Engineer: The surface this nanobody covers is mostly helical and rich in methionine and other nonpolar residues. It belongs to a DUF2059 domain-containing protein from Rhodobacterales.

The target sequence is: MLRSVLYLGLLTAAPAFAQSAAQEARFADAMRAMEAQTFTFYTTVDPRFEQLLTPVADNPAYRESQRCVLARIEDEGGSEMLEEYIAAMEVQGDTEITSLIDLAANLPDVMISDLIFAASTECGPMSFTTDQMATSEFTELMADPAIMQGLMGE

The starting nanobody is: QVQLQESGGGSVQAGGSLKLSCAASGRTFSTEFYGWFRQAPGQDREFVATITRGGSTHYADSVKGRFTISRDNAKNTGYLQMNSLKPEDTAVYYCAAEFMFPGLPGLMTMYWGQGTQVTVSS

Analyst: All structures and outcomes here are computed, with no assay behind them. Numbering runs sequentially along each chain, without an antibody scheme. Mutations are always in the binder, and each candidate is compared with the parent, the best design so far.

Engineer: Take F29M in CDR1 with M110I in CDR3. F29 lies against target F117, S120 and M126, and M110 against target L100, M142 and M148.

Analyst: Predicted binding is essentially unchanged. M29 keeps only target F117 and I110 loses target M142, so those lost contacts seem dispensable.

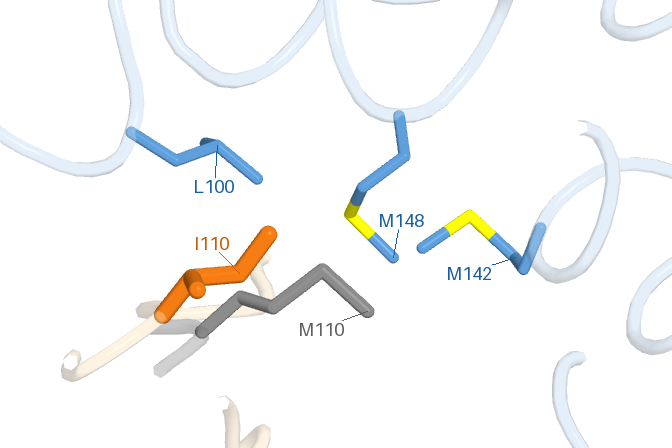
M110I near target L100, M142 and M148, with the old side chain gray, the new one orange and target residues blue. Throughout, dashed lines are the polar contacts of just the one model drawn; only those that persist from model to model count as bonds in the text.

Engineer: What about R27S with M110Q? R27, in CDR1, forms a salt bridge with target D114, and M110 sits on its nonpolar patch.

Analyst: The candidate underperforms in silico, and no reliable binding arrangement emerges. Losing the bridge or placing a polar amide among greasy residues could each be responsible.

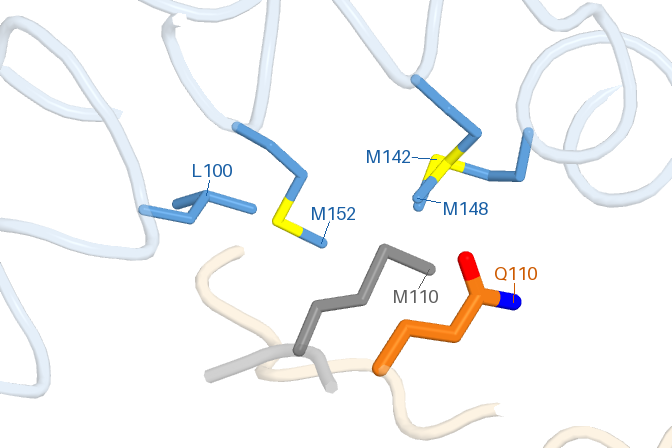
M110Q near target L100, M142, M148 and M152.

Engineer: And F29L with P105T? Beyond F29's patch, this involves CDR3's P105, which touches target M31, E35, V56 and Y62.

Analyst: It scores level with the parent in the model. L29 retains target F117 and M126, while T105 keeps target M31 and hydrogen-bonds to Y62, perhaps offsetting lost packing.

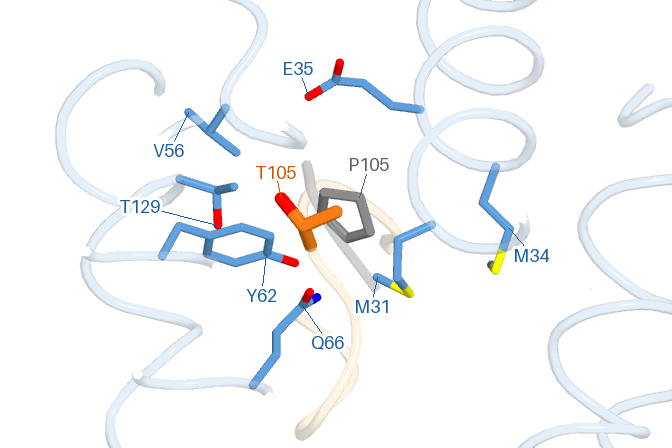
P105T near target M31, E35, V56 and Y62.

Engineer: M100F and T109F are both in CDR3, where M100 contacts target M126 and T109 contacts target A104. How do they fare?

Analyst: Predicted binding is reduced, and the model cannot place the binder with confidence. One or both rings may be too bulky.

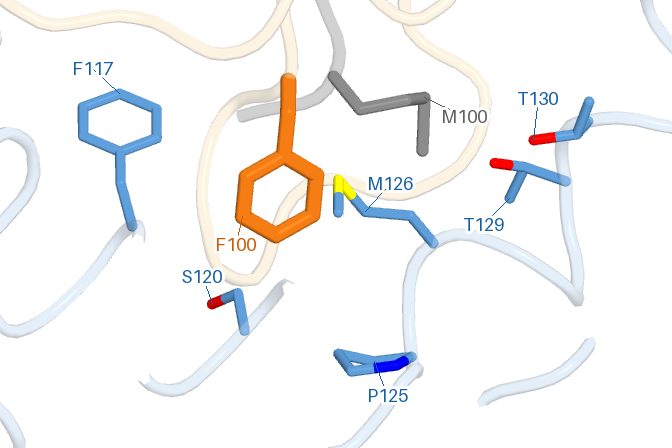
M100F near target F117, M126 and T130.

Engineer: Suppose R27M replaces the bridge to target D114, and P105W the proline against target M31, E35, V56 and Y62.

Analyst: The prediction hardly moves. M27 rests on target F117 and W105 on target M31 and Y62, while other contacts shift. The salt bridge appears replaceable.

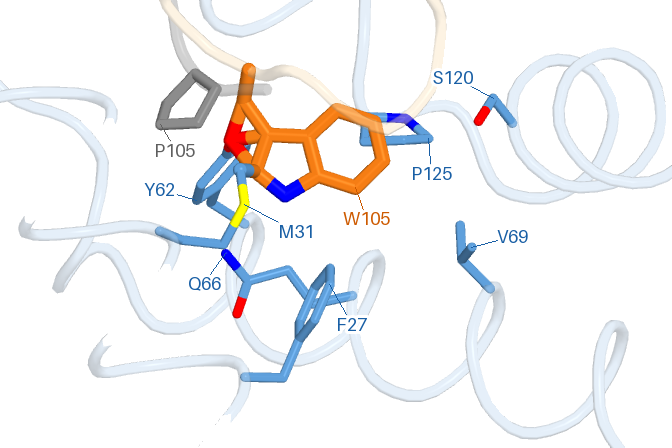
P105W near target M31, Y62 and Q66.

Engineer: How about F29D with P102L? F29 covers target F117, S120 and M126; P102, in CDR3, covers target I116, F117 and S120.

Analyst: The model sees no real difference. L102 adds target M111 and a backbone hydrogen bond to target S120. D29 still touches target F117 and M126, suggesting this position tolerates even a charge.

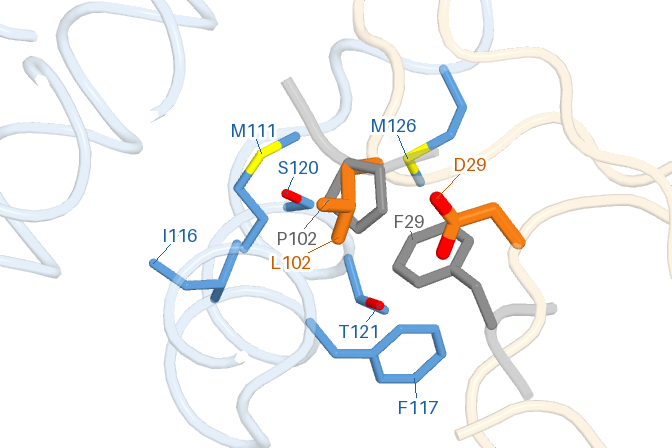
P102L and F29D near target M111, F117, S120 and M126.

Engineer: What if P102R alters that same contact with target I116, F117 and S120, while T109V alters the one with target A104?

Analyst: Predicted binding again holds steady. R102 lies along target F117 and M126, plausibly using its aliphatic stem, and V109 adds target L103.

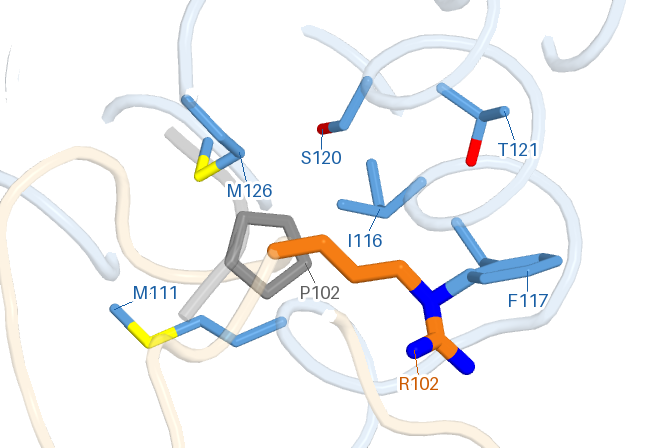
P102R near target I116, F117 and M126.

Engineer: Consider F33Y with G103S. F33, in CDR1, grazes target M133, and the backbone of CDR3's G103 hydrogen-bonds to target Q66.

Analyst: Predicted binding is improved, and this becomes the parent. S103 hydrogen-bonds to target S120 and, through its backbone, to target Y62; Y33 only brushes target M148. Serine may anchor the loop, though neither mutation is isolated.

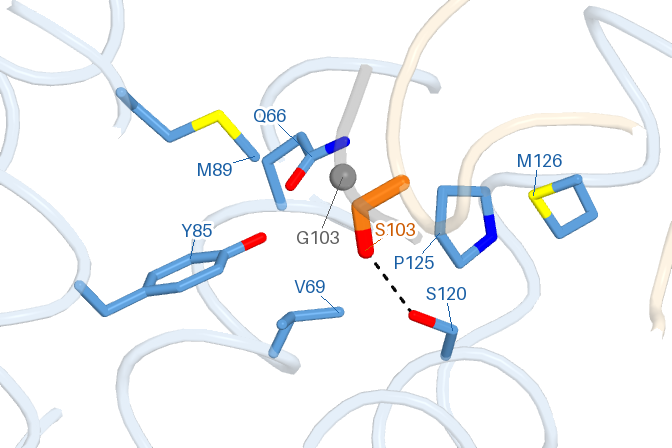
G103S near target Q66, Y85 and S120.

Engineer: Now T52S with F101G? T52, in CDR2, lightly touches target T139 and A143, while CDR3's F101 rests on target L107 and M111.

Analyst: This pair is expected to hurt. Neither new residue holds a steady contact. Removing the ring probably leaves a hydrophobic patch uncovered, although the serine may contribute.

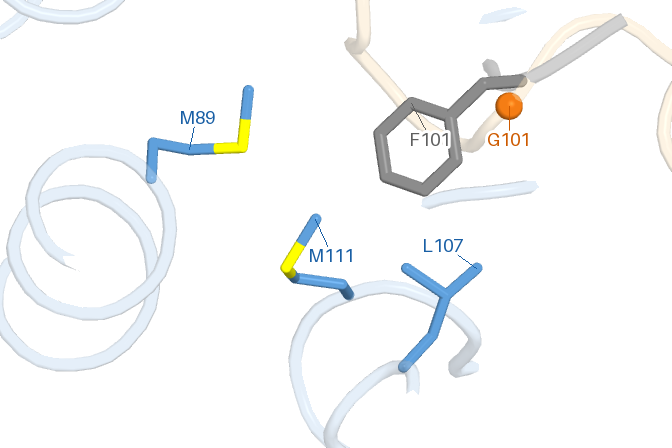
F101G near target M89, L107 and M111.

Engineer: What does E98L do alone? This CDR3 glutamate only skims target M142 and L151.

Analyst: It outperforms the parent by a wide margin in silico and takes its place. L98 makes just light contact with target L100, M142 and M148, so the likely benefit is removing a charge from nonpolar surroundings. Binder F101 also gains target M34.

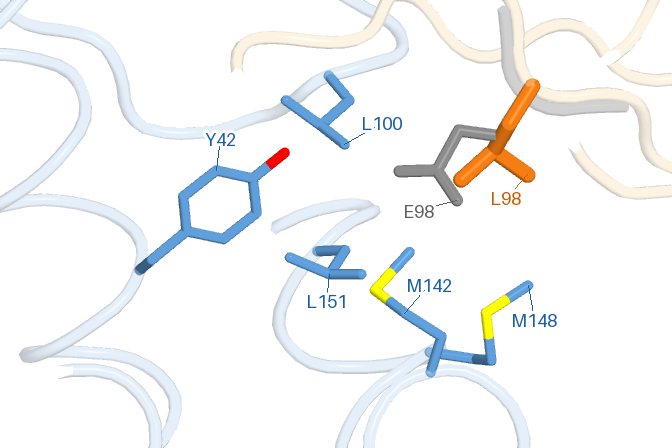
E98L near target L100, M142, M148 and L151.

Engineer: Then F29Y with L104V? F29 now touches target F117 and M126, and L104, in CDR3, touches target M31 and M34.

Analyst: The candidate is more likely to bind, by the model, so both carry forward. V104 keeps the same methionines and Y29 keeps only target F117. With small shifts elsewhere, the contacts offer no clear explanation.

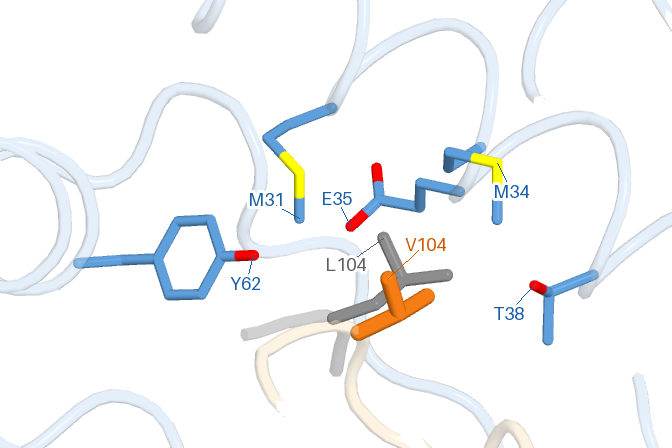
L104V near target M31, M34 and T38.

Engineer: Take T109V with M110A. T109 meets target A104; M110 now touches target L100, I101 and M152, and shares a backbone hydrogen bond with that L100.

Analyst: Predicted binding is about the same, so the parent stays. V109 adds target L103, and A110 keeps methionine's partners and the backbone bond. A long side chain seems unnecessary there.

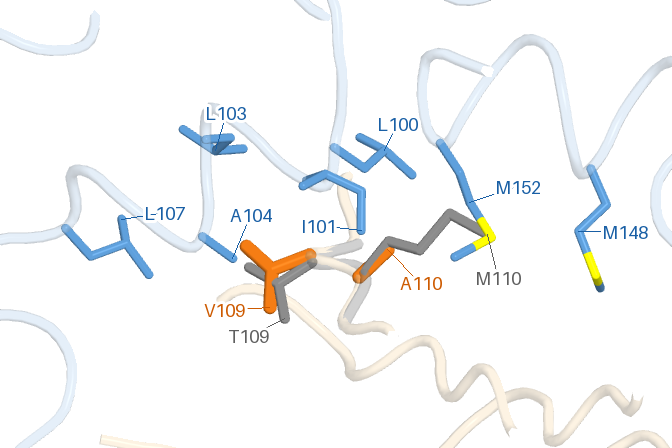
M110A and T109V near target L100, I101, L103 and A104.

Engineer: And M110V with Y111I? M110 has those same partners, and Y111, in CDR3, leans on target A104.

Analyst: Predicted binding falls sharply. V110 keeps its packing but loses the backbone bond, and I111 has no stable contact. Since isoleucine and alanine are tolerated at 110 in other candidates, losing the ring is a plausible cause, though branched valine could also disturb the backbone.

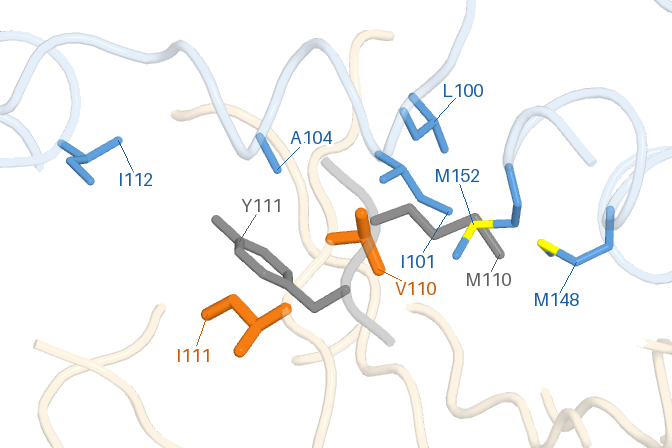
M110V and Y111I near target L100, I101, A104 and M152.

Engineer: What about Y33Q with F101Y? Y33 now contacts target M142 and A143, and F101 contacts target M34, M89, L107 and M111.

Analyst: It scores above the parent in the model and replaces it. Q33 hydrogen-bonds to the backbone of target M142. Y101 bonds to the backbone of target M111 and keeps most of its packing. Either or both may help by satisfying backbone polar groups.

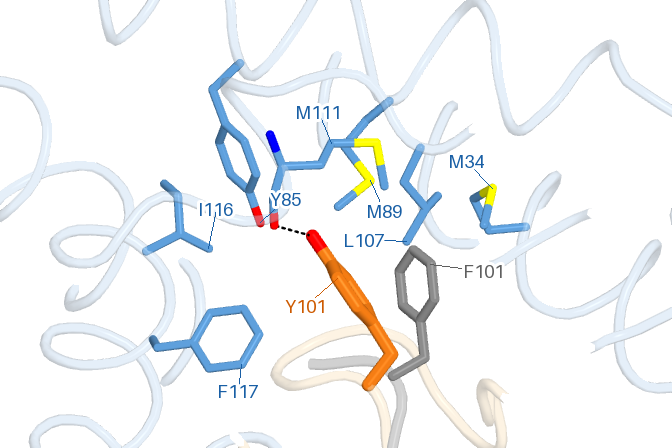
F101Y near target M89, L107 and M111.

Engineer: How does P102Y with Y111F compare? P102 sits on target F117 and S120, and Y111 on target A104.

Analyst: It is less likely to bind, by the model. Yet Y102 adds target I116 and a hydrogen bond to target M111's backbone, and F111 keeps target A104. The contacts do not explain the drop.

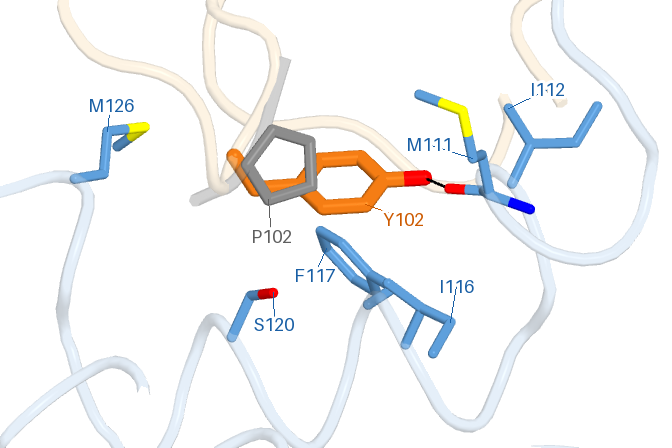
P102Y near target M111, I116, F117 and S120.

Engineer: And R53Y? This CDR2 arginine has no lasting contact with the target.

Analyst: Predicted binding is reduced, so the parent stands. Y53 makes no lasting contact either, leaving the cause unclear.

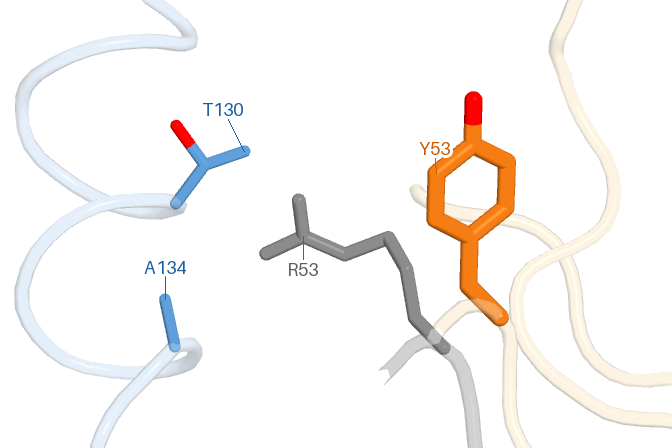
R53Y near target T130 and A134.

Engineer: Which design comes out best overall?

Analyst: The one carrying F29Y, F33Q, E98L, F101Y, G103S and L104V. It is predicted to bind far better than the start, with a confidently modelled interface.

Its sequence is: QVQLQESGGGSVQAGGSLKLSCAASGRTYSTEQYGWFRQAPGQDREFVATITRGGSTHYADSVKGRFTISRDNAKNTGYLQMNSLKPEDTAVYYCAALFMYPSVPGLMTMYWGQGTQVTVSS

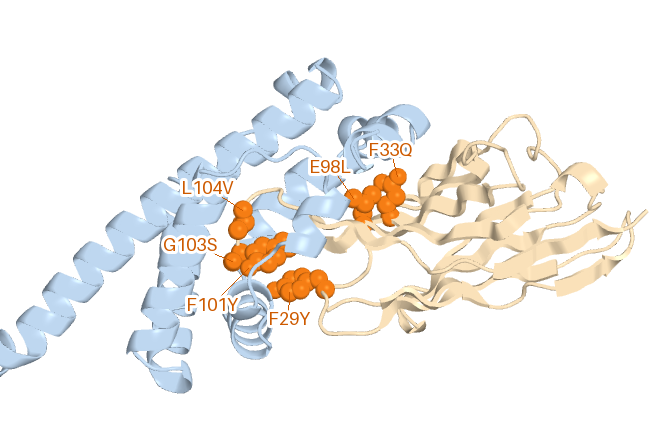
The final complex, with the target pale blue, the binder pale orange and side chains that differ from the start as orange spheres.

Engineer: What does this target want from a binder?

Analyst: The predictions favor a largely hydrophobic CDR3 with well-placed hydrogen bonds. The clearest preference is leucine over glutamate at binder position 98. They also favor an aromatic at 101 against target M89, L107 and M111, serine at 103 near target Y62, Q66 and Y85, and valine at 104 against target M31 and M34. Glutamine at 33 reaches the backbone of target M142, and framework F37 and W112 cover target M152. Except at 98, the gains come from paired mutations, so individual credit is uncertain.

Binder positions 27, 29 and 105 accept varied side chains. The predictions favor keeping R53, Y111 and a nonpolar residue at 110, with its backbone bond to target L100. They count against glycine at 101 and added rings at 100, 102 or 109, although each of those appears only alongside another mutation.